The target was an excisionase family DNA binding protein from Actinomycetes.

Target sequence: MNEWLTVDLVAQRVNRHKVTVRRALESGEMHGHQTGRGGRWSVAAAAIDAWVQGIDGVDACGCAKARGVP

Starting nanobody, numbered sequentially along its chain: EVQLVESGGGVVQPGGSLRLSCAASGFTISSAVMYWYRQAAGIERELIASILRNGKTYYVDSVKGRFTISRDNSENTMYLQMNSLRAEDTGLYYCTAWDVGTGSGGFEGVMYWGQGTLVTVSS

The predicted pose of the binder on its target:
């Protein structure tokens, strides 16, 4: 079961300030999904774990589905 | 319309070098998180390198120290410099872009893929 967390919940889970979490999401360092510009972030639990481990989390949530691949 | 076109693949000897290019159109590459994937025959595609919007890079262990991802924003082109190539680096190399403006309800995103460029490392 995929668990999806808000910025506040991510910050609690990893014991970091929300500013740090938001900066990581905005740069792509932590893989997450944002509802429109300035909207709320949704982050899969596995992507948070990847960030903590210093690895790219793009594949952790199953979001990298092939579109336009021949 | 978003397009990614890879080039620069070819046949090289072990220990050789190649530089792959990924020309992007329809978006500004610095606004996306971009990746290189590769696929050897009979196995799933694997992520090998990432370049974040802020320019930070990630590599999988098997290529770290040998491959360098970079981009040239003025040419809207991403690169993969491959040094010290090995037979196991043979495969079809794809560039990809993860769109920053995915506003699709927080659980969907769009990953764009190129057609791939073939790299063959053989004696």
């Amino acid at each position: 079961m995929n668990e999806w967390l808000t910025v506040d919940l991510v910050a609690q889970r990893v014991n970091r300030h929300k500013v740090t979490v938001r900066r990581a999401l905005e740069s792509g360092e932590m893989h997450g999904h944002q509802t429109g510009r300035g909207g709320r972030w949704s982050v899969a639990a596995a992507a948070i774990d990847a960030w903590v481990q210093g690895i790219d989390g793009v594949d952790a949530c199953g979001c990298a589905k092939a579109r336009g691949v021949p | 319309e978003v397009q990614l076109v890879e080039s620069g693949g070819g046949v090289v000897q072990p220990g050789g070098s190649l530089r792959l290019s990924c020309a992007a159109s329809g978006f500004t590459i610095s606004s996306a998180v971009m990746y290189w994937y590769r696929q050897a025959a009979g196995i799933e595609r694997e992520l090998i390198a990432s370049i974040l919007r802020n320019g930070k890079t990630y590599y999988v262990d098997s290529v770290k120290g040998r491959f360098t991802i970079s981009r040239d924003n003025s040419e809207n082109t991403m690169y993969l410099q491959m040094n010290s190539l090995r037979a196991e680096d043979t495969g079809l190399y794809y560039c990809t872009a993860w769109d920053v403006g995915t506003g699709s309800g927080g659980f969907e995103g769009v990953m764009y893929w190129g057609q791939g460029t073939l790299v063959t490392v053989s004696s």

All structures and changes in binding were computed predictions, and none was checked by measurement.

## Mutant 1: Trp98Asn/Phe107Gly

The first mutant changed two aromatic residues in the binder's CDR3 loop. Trp98 rested against target His31, His33 and Cys63, while Phe107 only grazed target His33.

The mutant was predicted to bind more weakly than the starting design and was dropped. It could not be placed reliably on the target. Losing the broad tryptophan ring was a plausible cause, but the two substitutions were not separated.

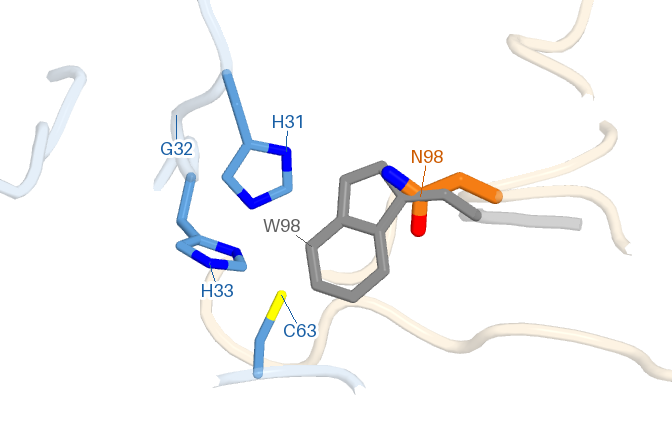
Trp98Asn, with the old side chain in gray, the new one in orange, and target His31, Gly32, His33 and Cys63 in blue. These views use one predicted model apiece and draw its polar contacts as dashes; a bond that most other predictions lack is treated as absent in the text.

## Mutant 2: Tyr35Met/Glu108Gln

In the binder's CDR1, Tyr35 lay against target Asp56 and Val58. Here it became a flexible methionine, while binder Glu108, a CDR3 residue with no lasting target contact, lost its charge.

Predicted affinity decreased, so the starting design stayed. No dependable model of the complex emerged. Suspicion fell on the missing ring, since only the tyrosine had a steady place at the interface, though the pair could not establish that.

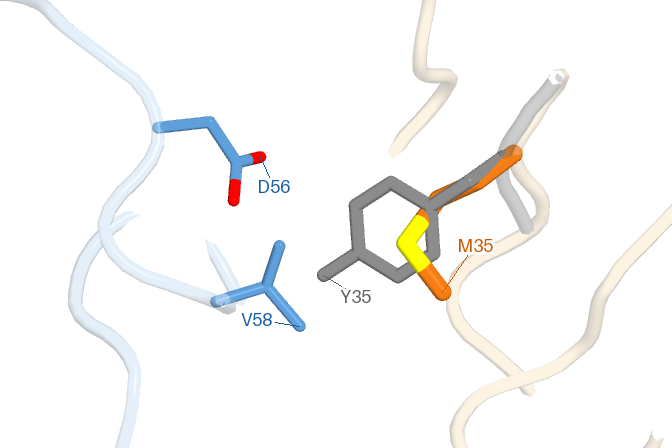
Tyr35Met near target Asp56 and Val58, with the mutant laid onto the earlier design's pose.

## Mutant 3: Tyr35Asn

The same tyrosine was then changed alone, exchanging the ring beside target Asp56 and Val58 for a short, polar amide.

Predicted affinity was far lower than for the starting design, and the binding arrangement was again uncertain. Asparagine can form hydrogen bonds but has neither tyrosine's reach nor its flat surface, which suggested that polarity alone was not enough here.

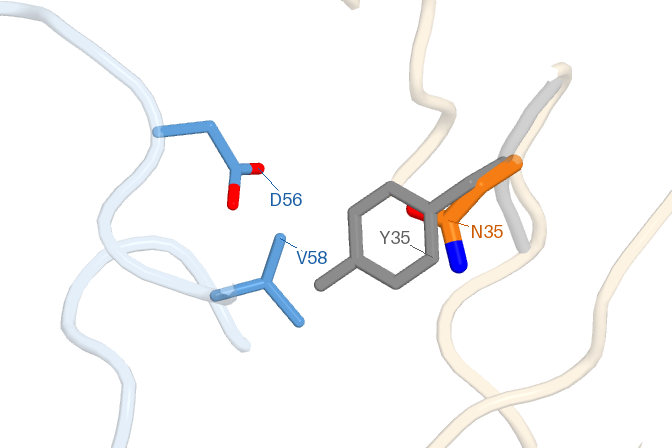
Tyr35Asn laid onto the earlier design's pose, beside target Asp56 and Val58.

## Mutant 4: Tyr58Arg

Over in CDR2, binder Tyr58 made only glancing contact with target Glu29, Gly54 and Asp56. The substitution put a long, positively charged side chain there.

This mutant was predicted to bind more tightly and became the best design so far. Arg58 lay against target Glu29 and Asp56, formed salt bridges with them and hydrogen-bonded to the Glu29 backbone. Elsewhere, the backbone of binder Phe107 gained a hydrogen bond to target His33. The likely benefit was a positive charge meeting an acidic patch that tyrosine had hardly used.

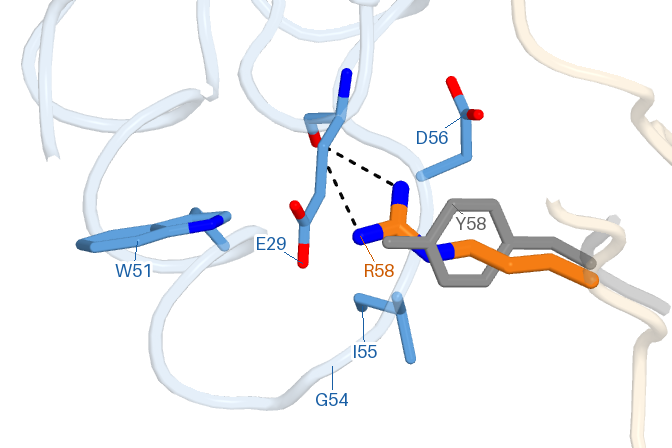
Tyr58Arg among target Glu29, Trp51, Gly54, Ile55 and Asp56.

## Mutant 5: Gly106Leu

With Arg58 carried forward, a CDR3 glycine became leucine. Binder Gly106 had used its backbone to hydrogen-bond with target His33 and the backbone of target Gln34.

The substitution was predicted to be harmless but brought no clear gain, and it was not kept. Those hydrogen bonds disappeared, and Leu106 merely brushed target Arg37. Apparently the bonds contributed little, or the loop made up for them in ways the contacts did not show.

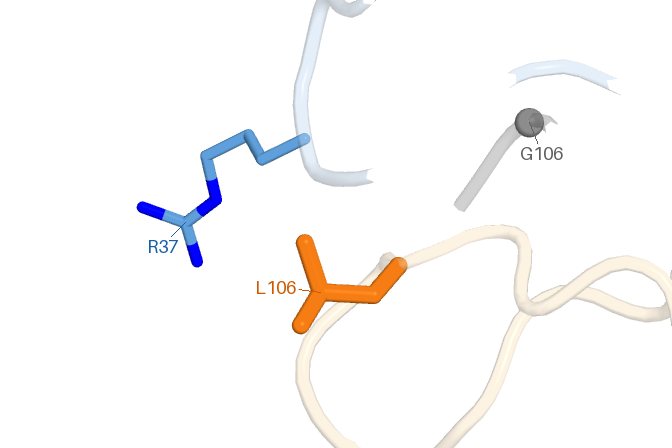
Gly106Leu near target Arg37, with the old binder laid onto the new pose.

## Mutant 6: Thr102Asp

Binder Thr102, also in CDR3, had no persistent contact with the target. Aspartate added a negative charge at that spot.

Predicted affinity increased, and Asp102 joined Arg58 in the best design so far. The new residue had no stable partner either, and binder Arg58 lost its close packing with target Asp56 while keeping the salt bridge. The contacts did not explain the gain; longer-range electrostatics or altered loop shape were only possibilities.

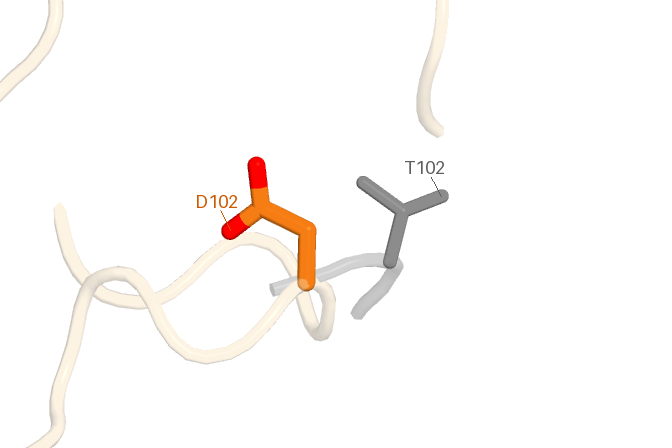
Thr102Asp, with the old binder laid onto the new pose and no target residue close enough to be drawn.

## Mutant 7: Trp98Tyr

In the updated design, binder Trp98 sat against target His31, His33 and Ala64. Tyrosine kept the position aromatic, with a smaller ring.

The exchange was computed to be unfavorable. Tyr98 still met target His31 and made hydrogen bonds to His33 and the Gly32 backbone, but no longer packed against Ala64. Binder Asp102 gained contact with target Arg37, while binder Val110 lost target Arg67. The new hydrogen bonds seemingly could not replace tryptophan's broad surface, a reading consistent with the earlier mutant containing Asn98.

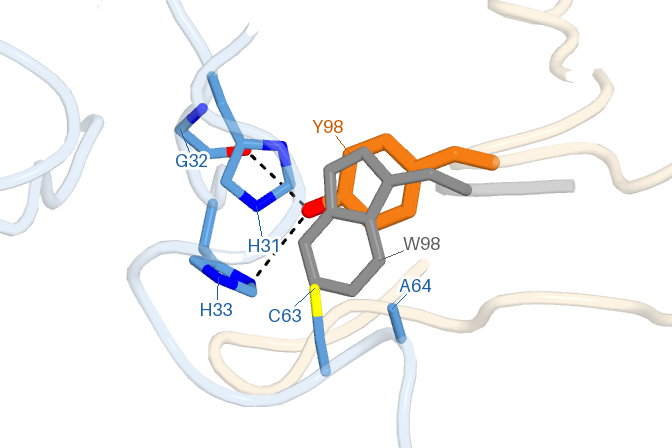
Trp98Tyr with target His31, Gly32, His33, Cys63 and Ala64.

## Mutant 8: Arg53Asn

Arg53, in the binder's CDR2, met the end of a target helix. It hydrogen-bonded to the backbone of target Glu26, leaned on Ser27 and shared a backbone-to-backbone hydrogen bond with that serine.

With asparagine there, the binder was predicted to bind far more weakly than the best design so far, and its placement was unreliable. Helix ends can expose carbonyl oxygens that suit a long, positive hydrogen-bond donor, a role asparagine probably could not fill.

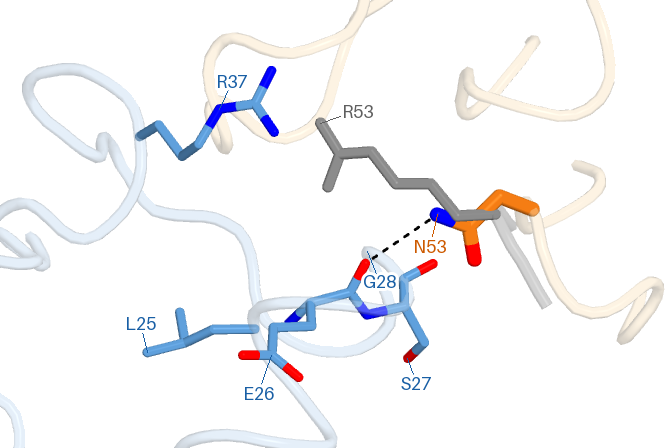
Arg53Asn beside target Leu25, Glu26, Ser27, Gly28 and Arg37.

## Mutant 9: Val33Thr

Binder Val33, in CDR1, lightly touched target Ser27 and Gly28. Threonine has nearly the same shape, with a hydroxyl in place of a methyl group.

Predicted affinity was lower, and valine stayed. Yet Thr33 settled against target Gly28, and binder Arg58 regained its packing with target Asp56. The contacts gave no clear reason for the loss, although partly burying a hydroxyl without a partner could have been costly.

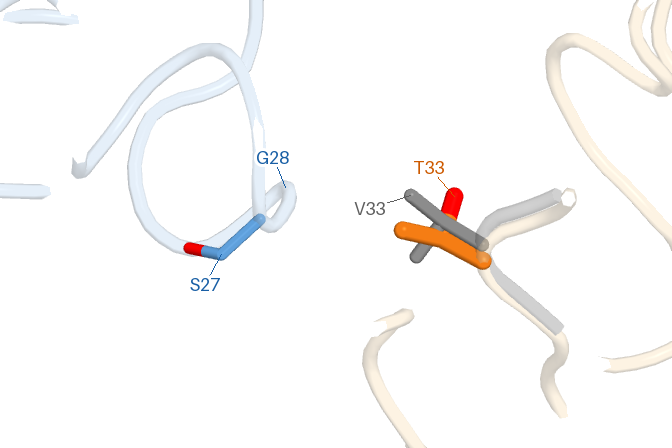
Val33Thr next to target Ser27 and Gly28.

## Mutant 10: Phe107Thr/Met111Thr

Two hydrophobic residues in the binder's CDR3 became threonine. Phe107 had skimmed target His33, while Met111 contacted target Val58 and made backbone hydrogen bonds with the target's main chain at Lys65 and Arg67.

Together the substitutions were predicted to be harmful. The threonines kept those contacts, but others shifted. Binder Val33 gained target Gly28, and binder Tyr35 gained target His31 and Gly57. Meanwhile, binder Tyr37 lost its hydrogen bond to target Asp59, Leu52 its contact with target Gly28, and Lys56 its salt bridge to target Glu29. These distant losses may have mattered, but neither substitution could be singled out.

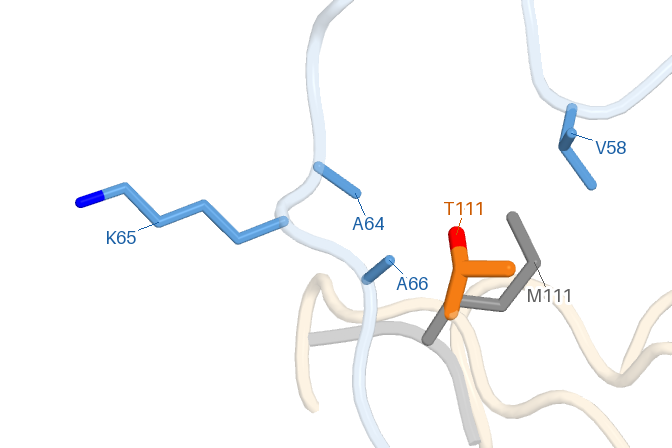
Met111Thr with target Val58, Ala64, Lys65 and Ala66.

## Mutant 11: Arg53Tyr/Gly103Thr

This mutant replaced binder Arg53, the partner of target Glu26 and Ser27, along with CDR3 Gly103, which had no regular target contact.

Predicted affinity decreased sharply. Tyr53 still touched target Ser27, but arginine's hydrogen bonds were gone. Binder Asn54 also lost target Ser27, and binder Arg58 its salt bridge to target Glu29, although binder Phe107 reached target Trp4. Given the Arg53Asn result, position 53 was the likelier cause, though Thr103 may have contributed.

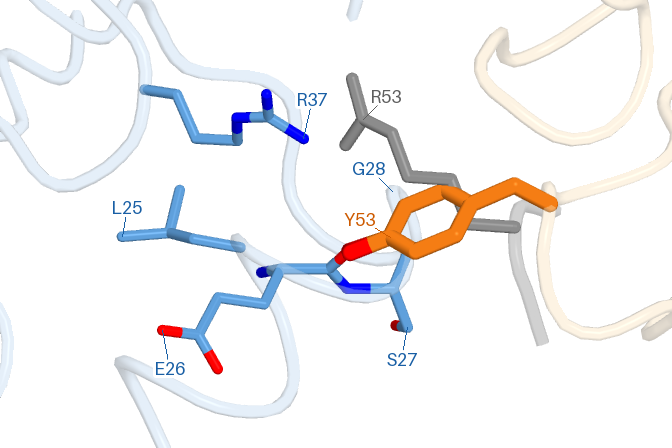
Arg53Tyr near target Leu25, Glu26, Ser27, Gly28 and Arg37.

## Mutant 12: Asp99Gln

Asp99 lay in the binder's CDR3 without consistently touching the target. Glutamine made it longer and neutral.

The mutant was predicted to bind more weakly and was set aside. Gln99 found no steady partner either. Binder Val100 and Phe107 gained contacts with target Trp41 and Trp4, respectively, while binder Val110 lost target Arg67. Those shifts hinted that aspartate had helped shape the loop.

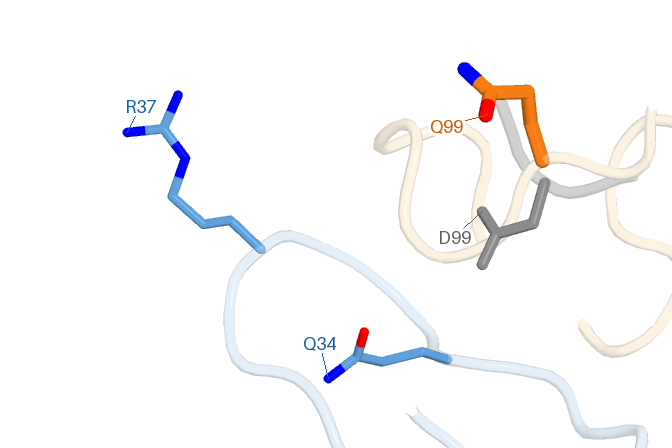
Asp99Gln with target Gln34 and Arg37.

## Mutant 13: Tyr35Ile

In the best design so far, binder Tyr35 rested on target Val58. Isoleucine offered a branched, hydrophobic side chain in its place.

This was computed to be strongly unfavorable. Ile35 still contacted Val58, while binder Arg53 lost its packing against target Ser27. Touching the valine was apparently not the whole job: the ring may also have helped seat the neighboring parts of the interface.

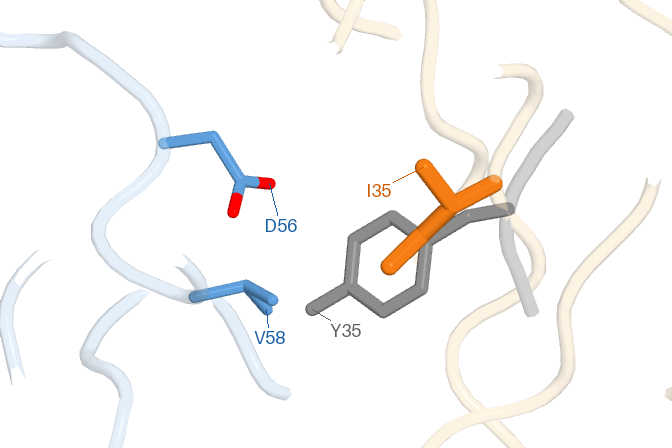
Tyr35Ile beside target Asp56 and Val58.

## Mutant 14: Asn54Tyr

Binder Asn54, in CDR2, nestled against target Ser27. Its small amide was replaced with a bulky aromatic ring.

Predicted affinity was much lower. Tyr54 kept the Ser27 contact, binder Gly106 gained a backbone hydrogen bond with target Gln34, and binder Phe107 met target Trp4. None of that accounted for so large a drop. Asparagine often suits tight turns, so tyrosine may have strained CDR2.

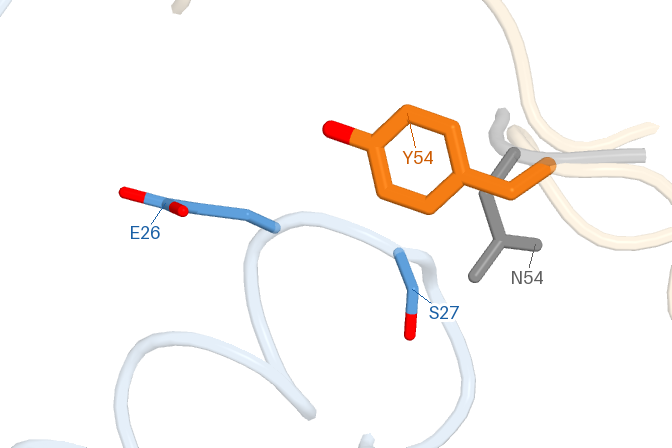
Asn54Tyr next to target Glu26 and Ser27.

## Mutant 15: Tyr35Met

Methionine again replaced binder Tyr35, the neighbor of target Val58, this time as the only substitution in the best design so far.

The mutant was predicted to bind far more weakly, although Met35 maintained the Val58 contact and binder Phe107 gained target Trp41. Asparagine, isoleucine and methionine had now each fallen well short here, suggesting a need for tyrosine's rigid ring, its hydroxyl or both.

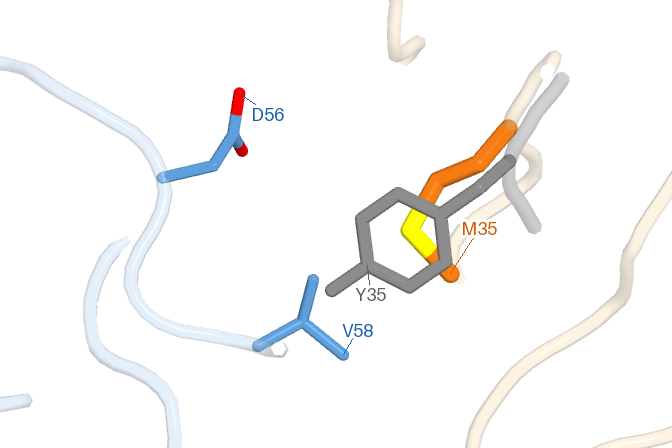
Tyr35Met with target Asp56 and Val58.

## Mutant 16: Arg58Lys/Phe107Glu

Binder Arg58 formed salt bridges with target Glu29 and Asp56 and hydrogen-bonded to the Glu29 backbone, while binder Phe107 only grazed target His33. This pair preserved the positive charge at 58 and added a negative one at 107.

Predicted affinity decreased. Lys58 made only faint contact with target Glu29 and Gly54 through Asp56. Glu107 formed a salt bridge with target Arg67, binder Tyr35 hydrogen-bonded to target Asp56, and binder Val110 met target Lys65. Lysine probably could not span the acidic patch as arginine's forked tip had, although Glu107 might have shared the blame.

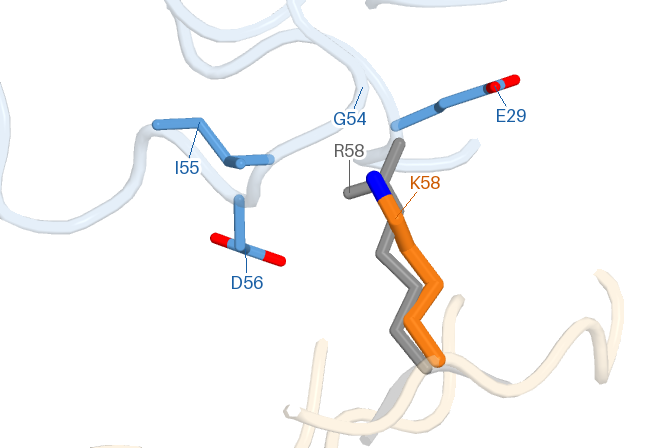
Arg58Lys among target Glu29, Gly54, Ile55 and Asp56.

## Mutant 17: Gly101Lys/Gly103Pro

Two glycines in the binder's CDR3 were replaced together. Gly101 had just reached target Arg37, and Gly103 had no enduring contact.

Predicted affinity was essentially unchanged, and the pair was not carried forward. Lys101 hydrogen-bonded to target Gln34, and the Pro103 backbone to target Arg37. Target Asp56 also gained a hydrogen bond from binder Tyr35 and packing from binder Arg58. Hydrogen bonds at a protein surface often just replace bonds to water, which may be why these brought no net benefit.

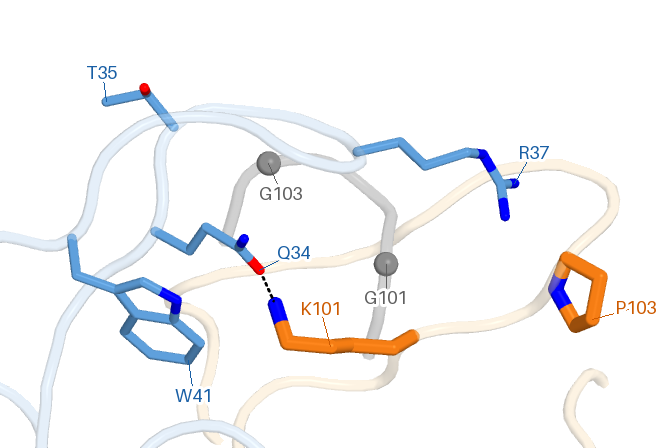
Gly101Lys/Gly103Pro with target Gln34, Thr35, Arg37 and Trp41.

## Mutant 18: Leu52His/Glu108Ser

Binder Leu52, in CDR2, lay across target Gly28 and Glu29. Binder Glu108, in CDR3, had only a marginal contact with target Cys63.

Replacing both was predicted to be helpful, and this became the best design so far. His52 kept leucine's contacts and added a hydrogen bond to target Asp56, while Ser108 had no steady partner. Binder Asn54 gained a hydrogen bond to target Glu29. Binder Arg58 gave up its salt bridge to that glutamate but settled against target Gly54 and bonded to its backbone. Histidine plausibly suited the acidic surroundings better than leucine, but its effect was not isolated from that of Ser108.

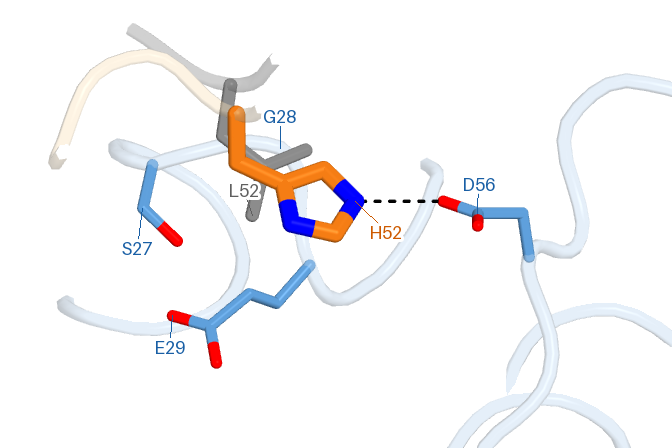
Leu52His near target Ser27, Gly28, Glu29 and Asp56.

## Mutant 19: Ser50Lys

Binder Ser50, in CDR2, hydrogen-bonded to target Asp56. Lysine placed a much longer, positive side chain beside that acid.

Predicted affinity fell steeply, and serine was retained. Lys50 did form a salt bridge with target Asp56 and a hydrogen bond to the target's Gly28 backbone, and binder Tyr35 also bonded to Asp56. However, binder His52 lost its hold on both Gly28 and Asp56, and binder Tyr37 lost packing against target Asp59. The lysine probably crowded a site that was already well filled.

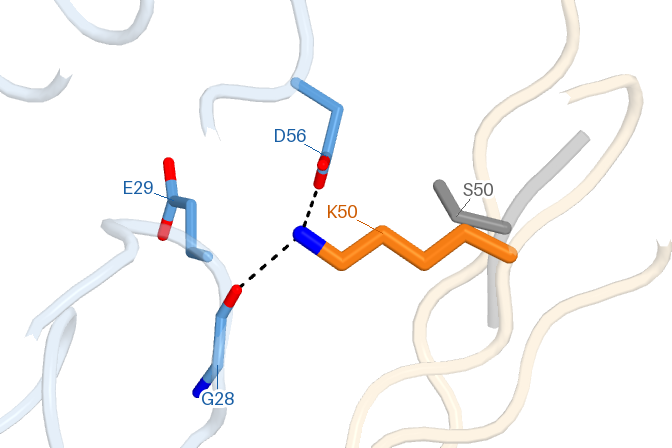
Ser50Lys with target Gly28, Glu29 and Asp56.

## The overall best and what the predictions favored

The overall best was mutant 18, carrying Leu52His/Tyr58Arg/Thr102Asp/Glu108Ser. It was predicted to bind far more tightly than the starting design, and its interface was modelled with confidence.

Final sequence: EVQLVESGGGVVQPGGSLRLSCAASGFTISSAVMYWYRQAAGIERELIASIHRNGKTRYVDSVKGRFTISRDNSENTMYLQMNSLRAEDTGLYYCTAWDVGDGSGGFSGVMYWGQGTLVTVSS

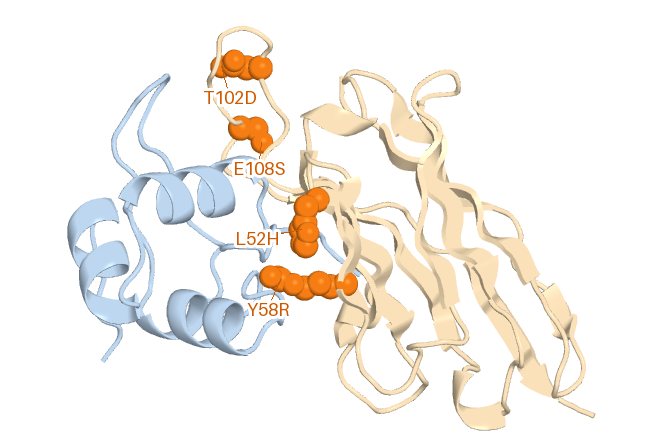
The whole final complex, with the target in pale blue, the binder in pale orange and the side chains that differ from the start as orange spheres.

The predictions favored a polar CDR2 fitted to target Glu29 and Asp56. On the binder, that meant arginine at 58 for a salt bridge and bonds to the target backbone, a small serine at 50, and histidine at 52, which was tested only together with Ser108. Beside them, binder Arg53 held the helix end at target Glu26 and Ser27, supported by a compact Asn54.

They also favored large aromatic side chains nearby: binder Tyr35 against target Asp56 and Val58, and binder Trp98 against target His31 and His33. In the final model, binder Phe107 met target Gln34 and Trp41, while framework Tyr37, Tyr94 and Trp113, which were never varied, met target Asp59, Pro70 and Val69, respectively. Binder Val33, Asp99 and Asp102 were preferred despite little or no direct contact.

The predictions argued against shrinking the rings at binder positions 35 and 98, replacing Arg53, or adding bulk at 50 and 54. An extra hydrogen bond or salt bridge was no guarantee of higher predicted affinity, particularly when it came at the expense of existing contacts.